The target is a YhcH/YjgK/YiaL family protein from Desulfovibrio.

Target sequence: MILDRLENWSRYFSSPLMDQVRACLAGLGPDSALGERPIQDRDAWVNVFEGRLRPLDQALFEAHRIYADVQVVLAGQDSCGWAPLAGLVPQGEYDPAKDVAFFQLPSSPPDFFTLQPGLFAVFFPDDGHLPQIGGPGTVLKAVAKIRVDLLK

Starting binder sequence: GKIYRGRANWLGESQEVEVYIDEEKNKFRLWIEALSEQKTADSYDKLKELLKEYNIDLDDLEEEEV

This is the structural model for those sequences.
Amino acid sequence: MILDRLENWSRYFSSPLMDQVRACLAGLGPDSALGERPIQDRDAWVNVFEGRLRPLDQALFEAHRIYADVQVVLAGQDSCGWAPLAGLVPQGEYDPAKDVAFFQLPSSPPDFFTLQPGLFAVFFPDDGHLPQIGGPGTVLKAVAKIRVDLLK
Amino acid sequence: GKIYRGRANWLGESQEVEVYIDEEKNKFRLWIEALSEQKTADSYDKLKELLKEYNIDLDDLEEEEV
């Protein structure tokens, strides 16, 4: 996974597609409208949503196979768990239509970090992630989905 | 708009769900307990497709005024 300041984006990405993704994310703020924004066909898009904070025991780890996540907080904070996918136990089957699989919480506590405005996180397919832990309350987030084979 | 709240079976478990419908503003949202990301639709027909994908029947939910 990647966790860094948005100003350091070019350490990781340099393609025209990822330049468009960065430009979209950098233009978002606390007053941005909710909903999906296309970037390039089904190769990349950004969703802005109000995420609900949830207790750890009400959450499942998630991972994706076709798309990577770029997660940014526009207002509030996101306490996000991370674990290598290899050590997680599936709950249910992979859904190819939604590109998502869910996983049980491990018996050991996962690693956590805080995503705040100005930061970005990247979750690759082998990164299990557990966002929005805490609450009660909400966080305004943007999530970019980019085909993994186009992450340049 | 209107909010519908209740439970639906998804991933083999009963999940809390909330559906927001505002036809005048053309705004439609779906929240499900296990999903971190709220889903949106740009029409009522697309919302109905989402509800079917997540095994949600509006008749099983309670309507609230917003």

Every structure here is predicted, and every verdict on binding is computed from those models rather than measured.

Problem: In round 1, the binder's loop receives L35I and E37D. The starting design has no reliable placement on the target, so neither old residue has known partners. What happens?

Solution: The pair is predicted to impair binding. The placement stays uncertain, so contacts cannot explain why. The starting design remains the current lead.

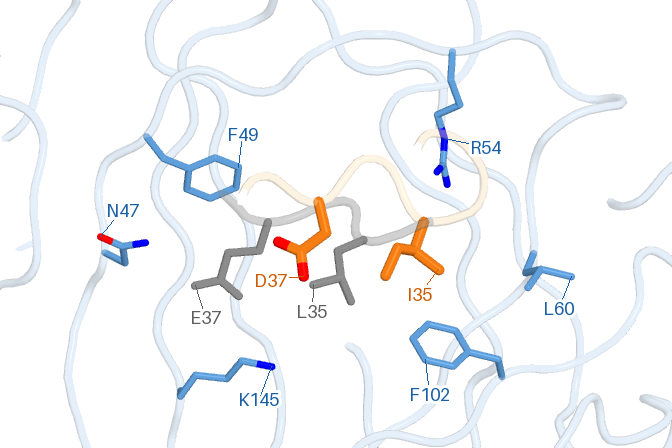
L35I and E37D near target F49, R54 and F102, with old side chains gray, new ones orange and target residues blue. Here and below, any dashes link polar atoms that lie close in one sampled model; some don't hold up in repeat predictions, and the text doesn't count them.

Problem: Round 2 tries S36D and Q38E in the same loop, again with no known partners. What does the added negative charge do?

Solution: Predicted binding is impaired, and both replacements are dropped. With no dependable pose, the cause is unclear.

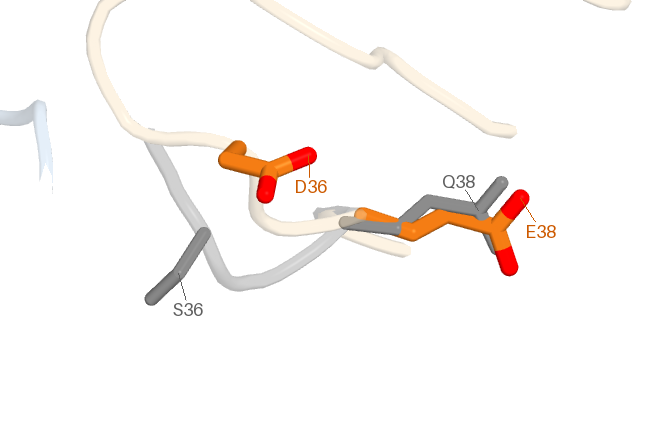
S36D and Q38E, with the old binder laid onto the new pose and no target residue close enough to draw.

Problem: Round 3 makes L11I in another binder loop, where the leucine has no established contacts. How does its isomer fare?

Solution: It is predicted to improve binding greatly and becomes the current lead. The binder now has a credible pose, with I11 against target F102. Isoleucine branches closer to the backbone, which may steady the loop beside this aromatic ring.

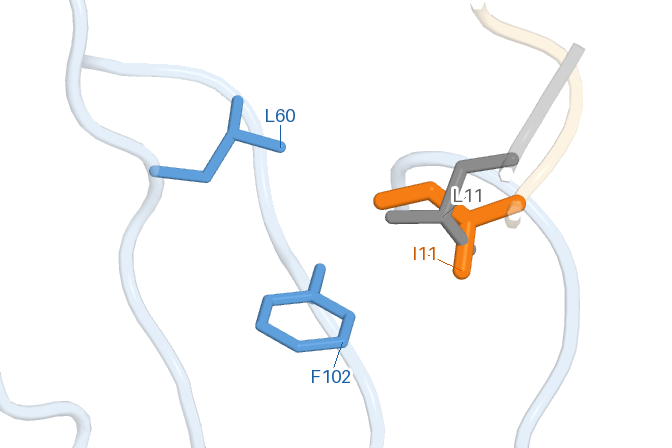
L11I with target L60 and F102.

Problem: Binder E53, in the first helix, hydrogen bonds through its backbone to target K98. What follows from E53R in round 4?

Solution: The replacement is predicted to impair binding severely and is discarded. The pose becomes uncertain again, plausibly because arginine puts a positive charge near the target's lysine.

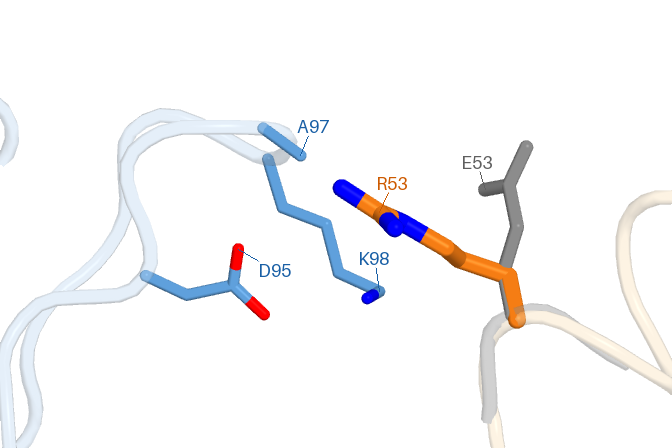
E53R, laid onto the earlier design's pose, with target D95, A97 and K98.

Problem: Binder E13, in the second strand, touches target Q91 and hydrogen bonds to it. What does round 5's E13I do?

Solution: Predicted binding improves, and I13 joins the current lead. It rests against target L60, Q91, G92 and F102, while binder I11 gains a backbone hydrogen bond with target E93. Covering the nonpolar L60 and F102 probably outweighs the lost bond to Q91 and some lost contacts at binder positions 36 to 38.

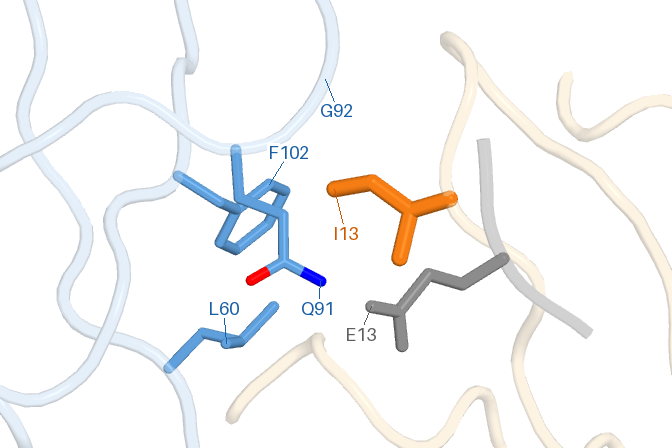
E13I with target L60, Q91, G92 and F102.

Problem: Round 6 tries I13R, replacing the binder isoleucine that meets target L60, Q91, G92 and F102. How does arginine compare?

Solution: It is predicted to impair binding, so I13 stays. Arginine keeps L60 and Q91 and bonds to the backbone of target Q58, but leaves G92 and F102. Binder W10 also loses target D95 and K98. With both charged residues trailing isoleucine, this site appears to prefer a nonpolar side chain.

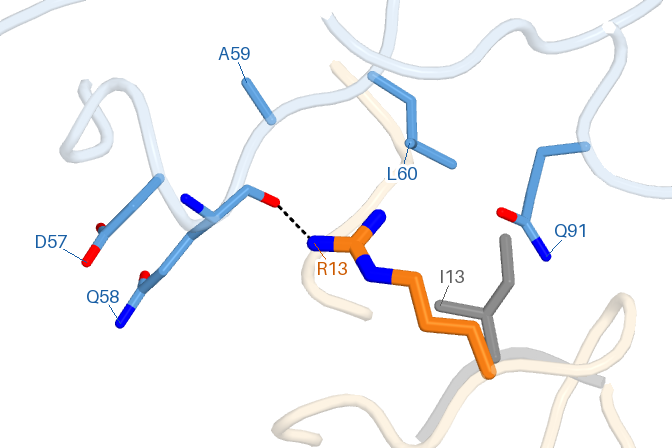
I13R, with the old binder laid onto the new pose, near target Q58, L60 and Q91.

Problem: Round 7 combines A34V and Q38E. Binder A34 touches target F102 and bonds through its backbone to target R54, while binder Q38 pairs backbone to backbone with target E50. What is the effect?

Solution: A large improvement in binding is predicted, and both replacements enter the current lead. The old contacts survive, V34 adds target L60, and E38 forms a salt bridge with target R52, despite lying near the like-charged E50. Binder E53 also gains a salt bridge with target K98. Fuller packing and charge pairing may both help, but their shares cannot be separated.

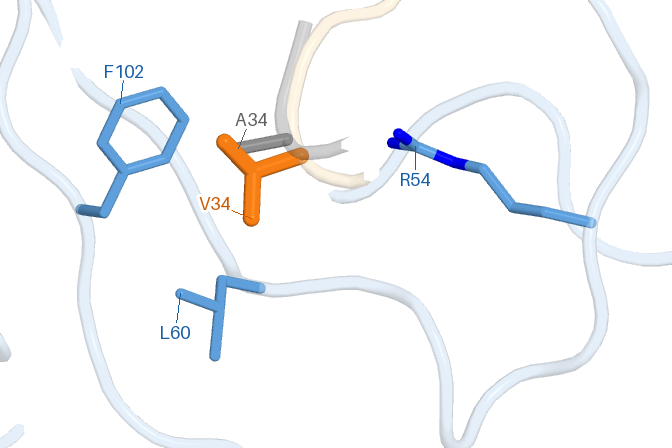
The A34V replacement with target R54, L60 and F102.

Problem: Binder E38 has a salt bridge with target R52 and a backbone bond with target E50. What does E38Y change in round 8?

Solution: Predicted binding is essentially unchanged, and the current lead keeps E38. Tyrosine retains the backbone bond, lies along E50 and R52, and hydrogen bonds to R52. These contacts, with relief from repulsion by E50, may offset the lost salt bridge.

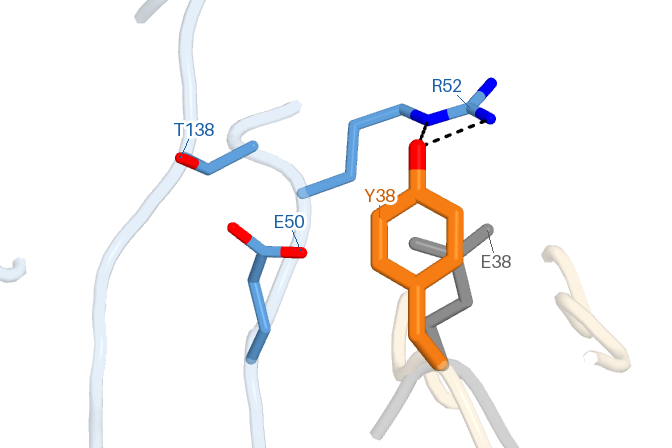
E38Y with target E50 and R52.

Problem: Round 9 makes I11L and E38Q. Binder I11 touches target D95 and F102 and bonds to the backbone of E93; binder E38 engages target E50 and R52. How does the pair fare?

Solution: Together they are predicted to impair binding sharply, and neither is kept. L11 makes the same contacts as I11, but Q38 holds R52 with only a hydrogen bond, and binder W10 loses target D95 and V100. Either replacement could be responsible, though round 3 also favors isoleucine at position 11.

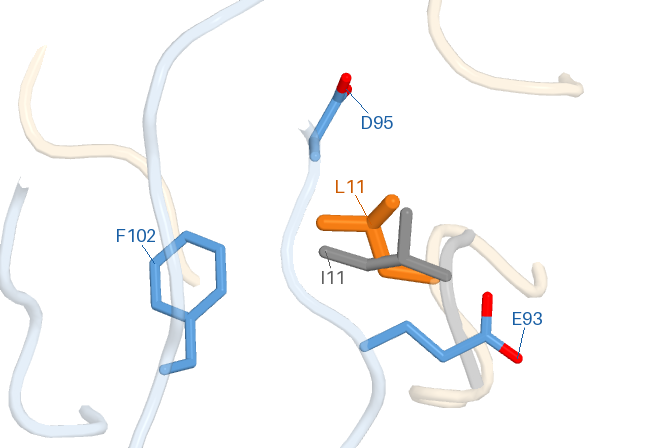
The I11L replacement with target E93, D95 and F102.

Problem: Binder G12, in a loop, grazes target G92, and binder R29, in the third strand, just reaches target E50. What comes of G12L with R29H in round 10?

Solution: Predicted binding is heavily impaired, so the current lead stands. L12 meets target E93, H29 has no lasting partner, and binder E33 and S36 lose contacts with target R54 and F49, respectively. The loop may need glycine's flexibility, or arginine's charge may matter near E50; this round cannot tell.

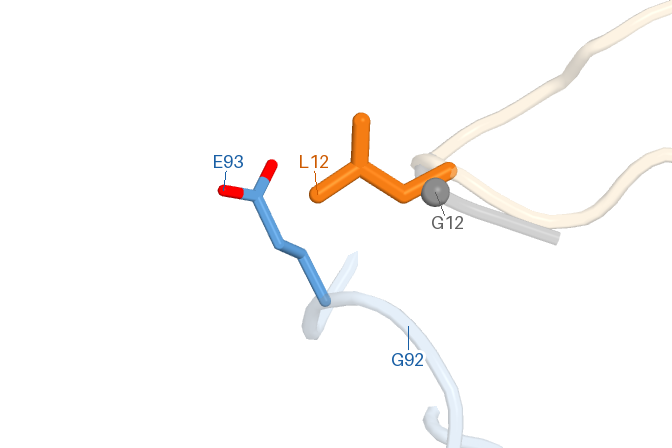
The G12L replacement with target G92 and E93.

Problem: Binder S36 touches target F49, hydrogen bonds to target E62 and bonds through its backbone to target Q132. What does S36N do in round 11?

Solution: It is predicted to impair binding greatly and is set aside. Asparagine keeps the Q132 bond but trades F49 and E62 for target R52 and R54, and binder E33 loses its backbone bond to R54. The larger amide probably cannot fit where serine's hydroxyl meets E62.

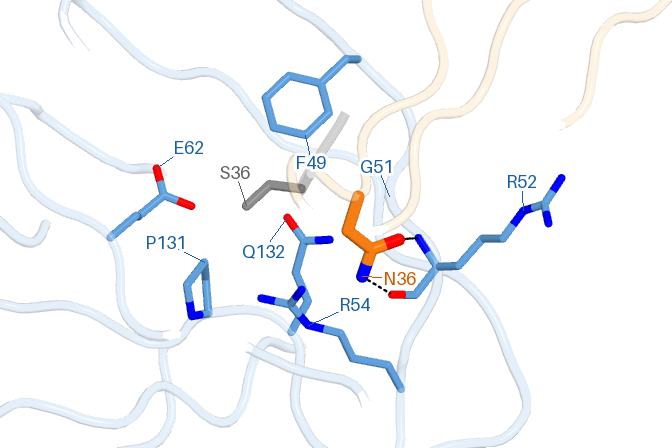
S36N with target F49, R52, R54, E62 and Q132.

Problem: Binder L35 makes only glancing contact with target R54 and F102. What happens with L35W in round 12?

Solution: A steep loss of binding is predicted, and L35 stays. Tryptophan only brushes the same residues, while binder W10 loses target D95 and K98, and binder E53 comes near the like-charged D95. The extra bulk seems to shift the binder without adding useful packing.

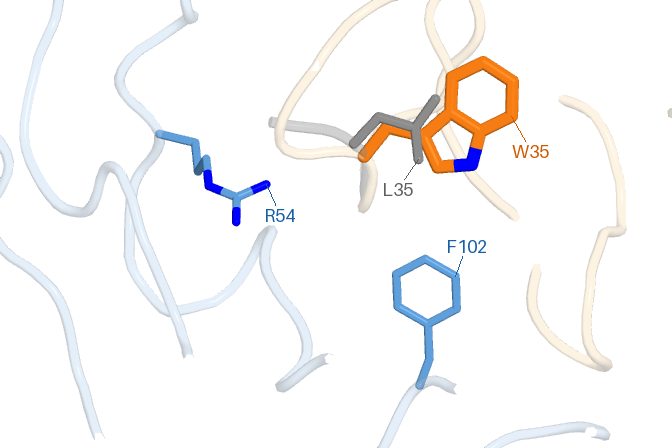
L35W with target R54 and F102.

Problem: Round 13 pairs V34A with E37F. Binder V34 contacts target R54, L60 and F102, while binder E37 touches target F49 and hydrogen bonds to N47. What is the result?

Solution: The combination is predicted to impair binding markedly and is dropped. A34 no longer reaches L60, F37 keeps F49 but loses the N47 bond, and binder E38 loses its backbone pairing with target E50. Any of these losses could contribute, so neither replacement takes the blame alone.

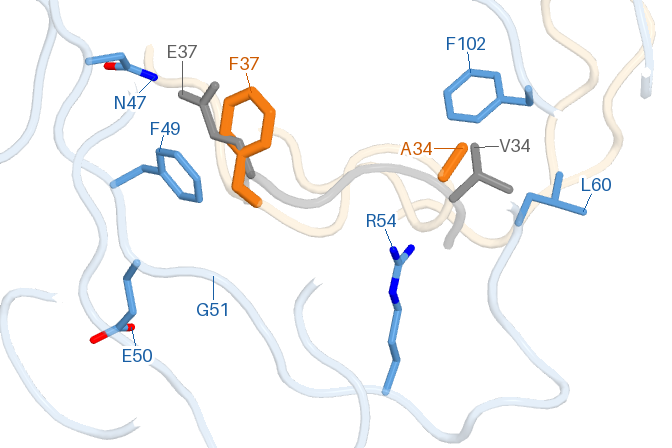
V34A and E37F with target N47, F49, L60 and F102.

Problem: Binder Y54, in the first helix, leans on target K98. How does Y54F, which removes its hydroxyl, fare in round 14?

Solution: Predicted binding is strongly impaired, so Y54 is retained. Phenylalanine still touches K98, and the local contacts do not explain the drop. Binder W10 loses target D95 and V100, suggesting that the hydroxyl may help position it indirectly.

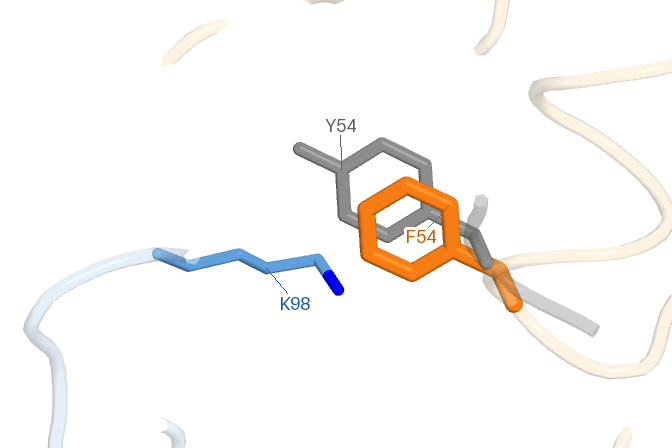
Y54F with target K98.

Problem: Round 15 tries S36L at the binder serine that contacts target F49, E62 and Q132. What does leucine do here?

Solution: It is predicted to impair binding, though less than asparagine, and S36 stays. Leucine nestles against target F49, P131 and Q132 but cannot hydrogen bond to E62. Binder E33 and E38 also lose backbone bonds to the target. The added packing may only partly repay these losses.

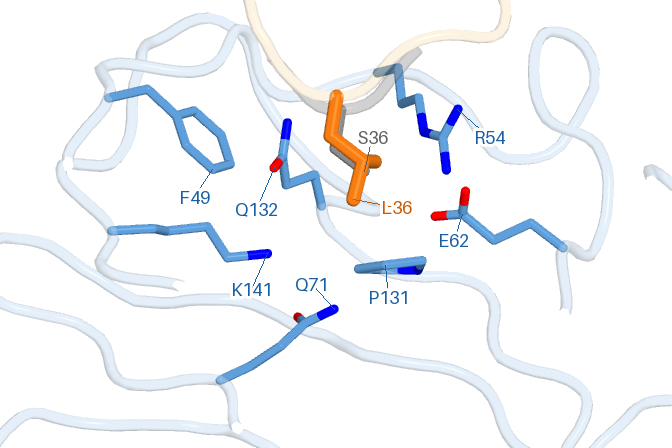
S36L with target F49, E62, P131 and Q132.

Problem: Binder E18, in the second strand, forms a salt bridge with target R52. What follows from E18V in round 16?

Solution: The replacement is predicted to impair binding severely and is not kept. Valine finds no steady partner, binder S36 loses target F49, and binder E38 loses its backbone bond with target E50. The salt bridge probably helps anchor this side of the interface.

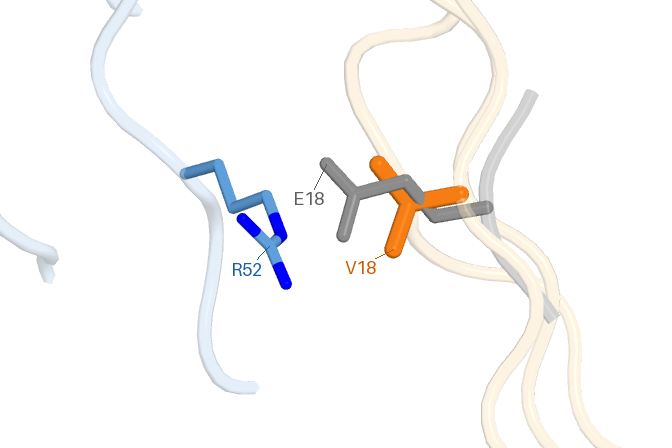
E18V with target R52.

Problem: Round 17 makes E18K at the same binder glutamate, the partner of target R52. What does reversing the charge do?

Solution: Predicted binding is again greatly impaired, and E18 remains. The binder no longer has a reliable pose. Lysine would both remove the salt bridge and repel R52, so both replacements here point to a need for negative charge.

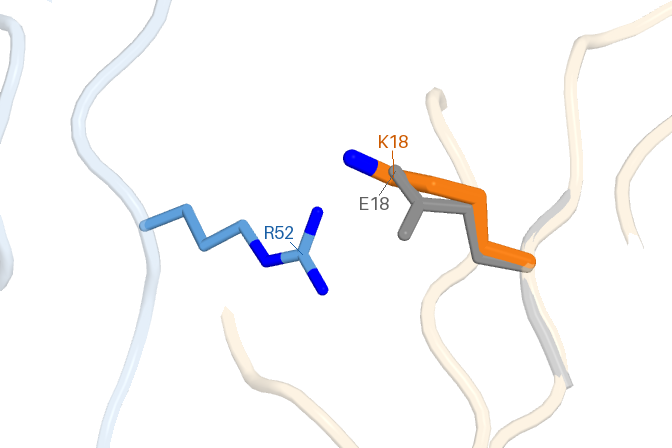
E18K, laid onto the earlier design's pose, with target R52.

The best design overall comes from round 7. It carries L11I, E13I, A34V and Q38E and is predicted to bind far better than the starting design.

Final binder sequence: GKIYRGRANWIGISQEVEVYIDEEKNKFRLWIEVLSEEKTADSYDKLKELLKEYNIDLDDLEEEEV

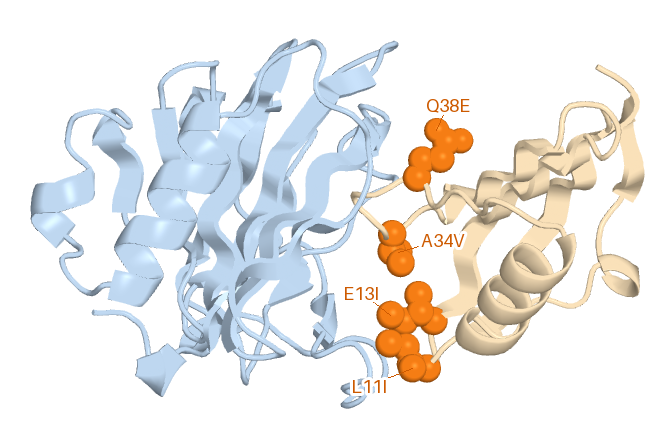
The final complex, with the target pale blue, the binder pale orange and the side chains that differ from the start as orange spheres.

The predictions favor a binder that covers target F102 and L60 with branched nonpolar side chains, here I11, I13 and V34. Beside them, binder W10 spans target D95, K98, V100 and F102. It is never replaced, but several poorer variants loosen its contacts.

The models also favor acidic partners for the target's positive charges: binder E18 for R52 and binder E53 for K98, with Y54 alongside. Binder position 38 does equally well facing R52 with glutamate or tyrosine. Position 36 does best with a small serine that reaches target E62, while binder E37 bonds to target N47. Backbone hydrogen bonds to target E50, R54, E93 and Q132 complete the modelled interface.

The predictions argue against positive charge at binder positions 18 and 53, valine at 18, charged residues at 13, tryptophan at 35, larger side chains at 36, and removal of the hydroxyl at 54.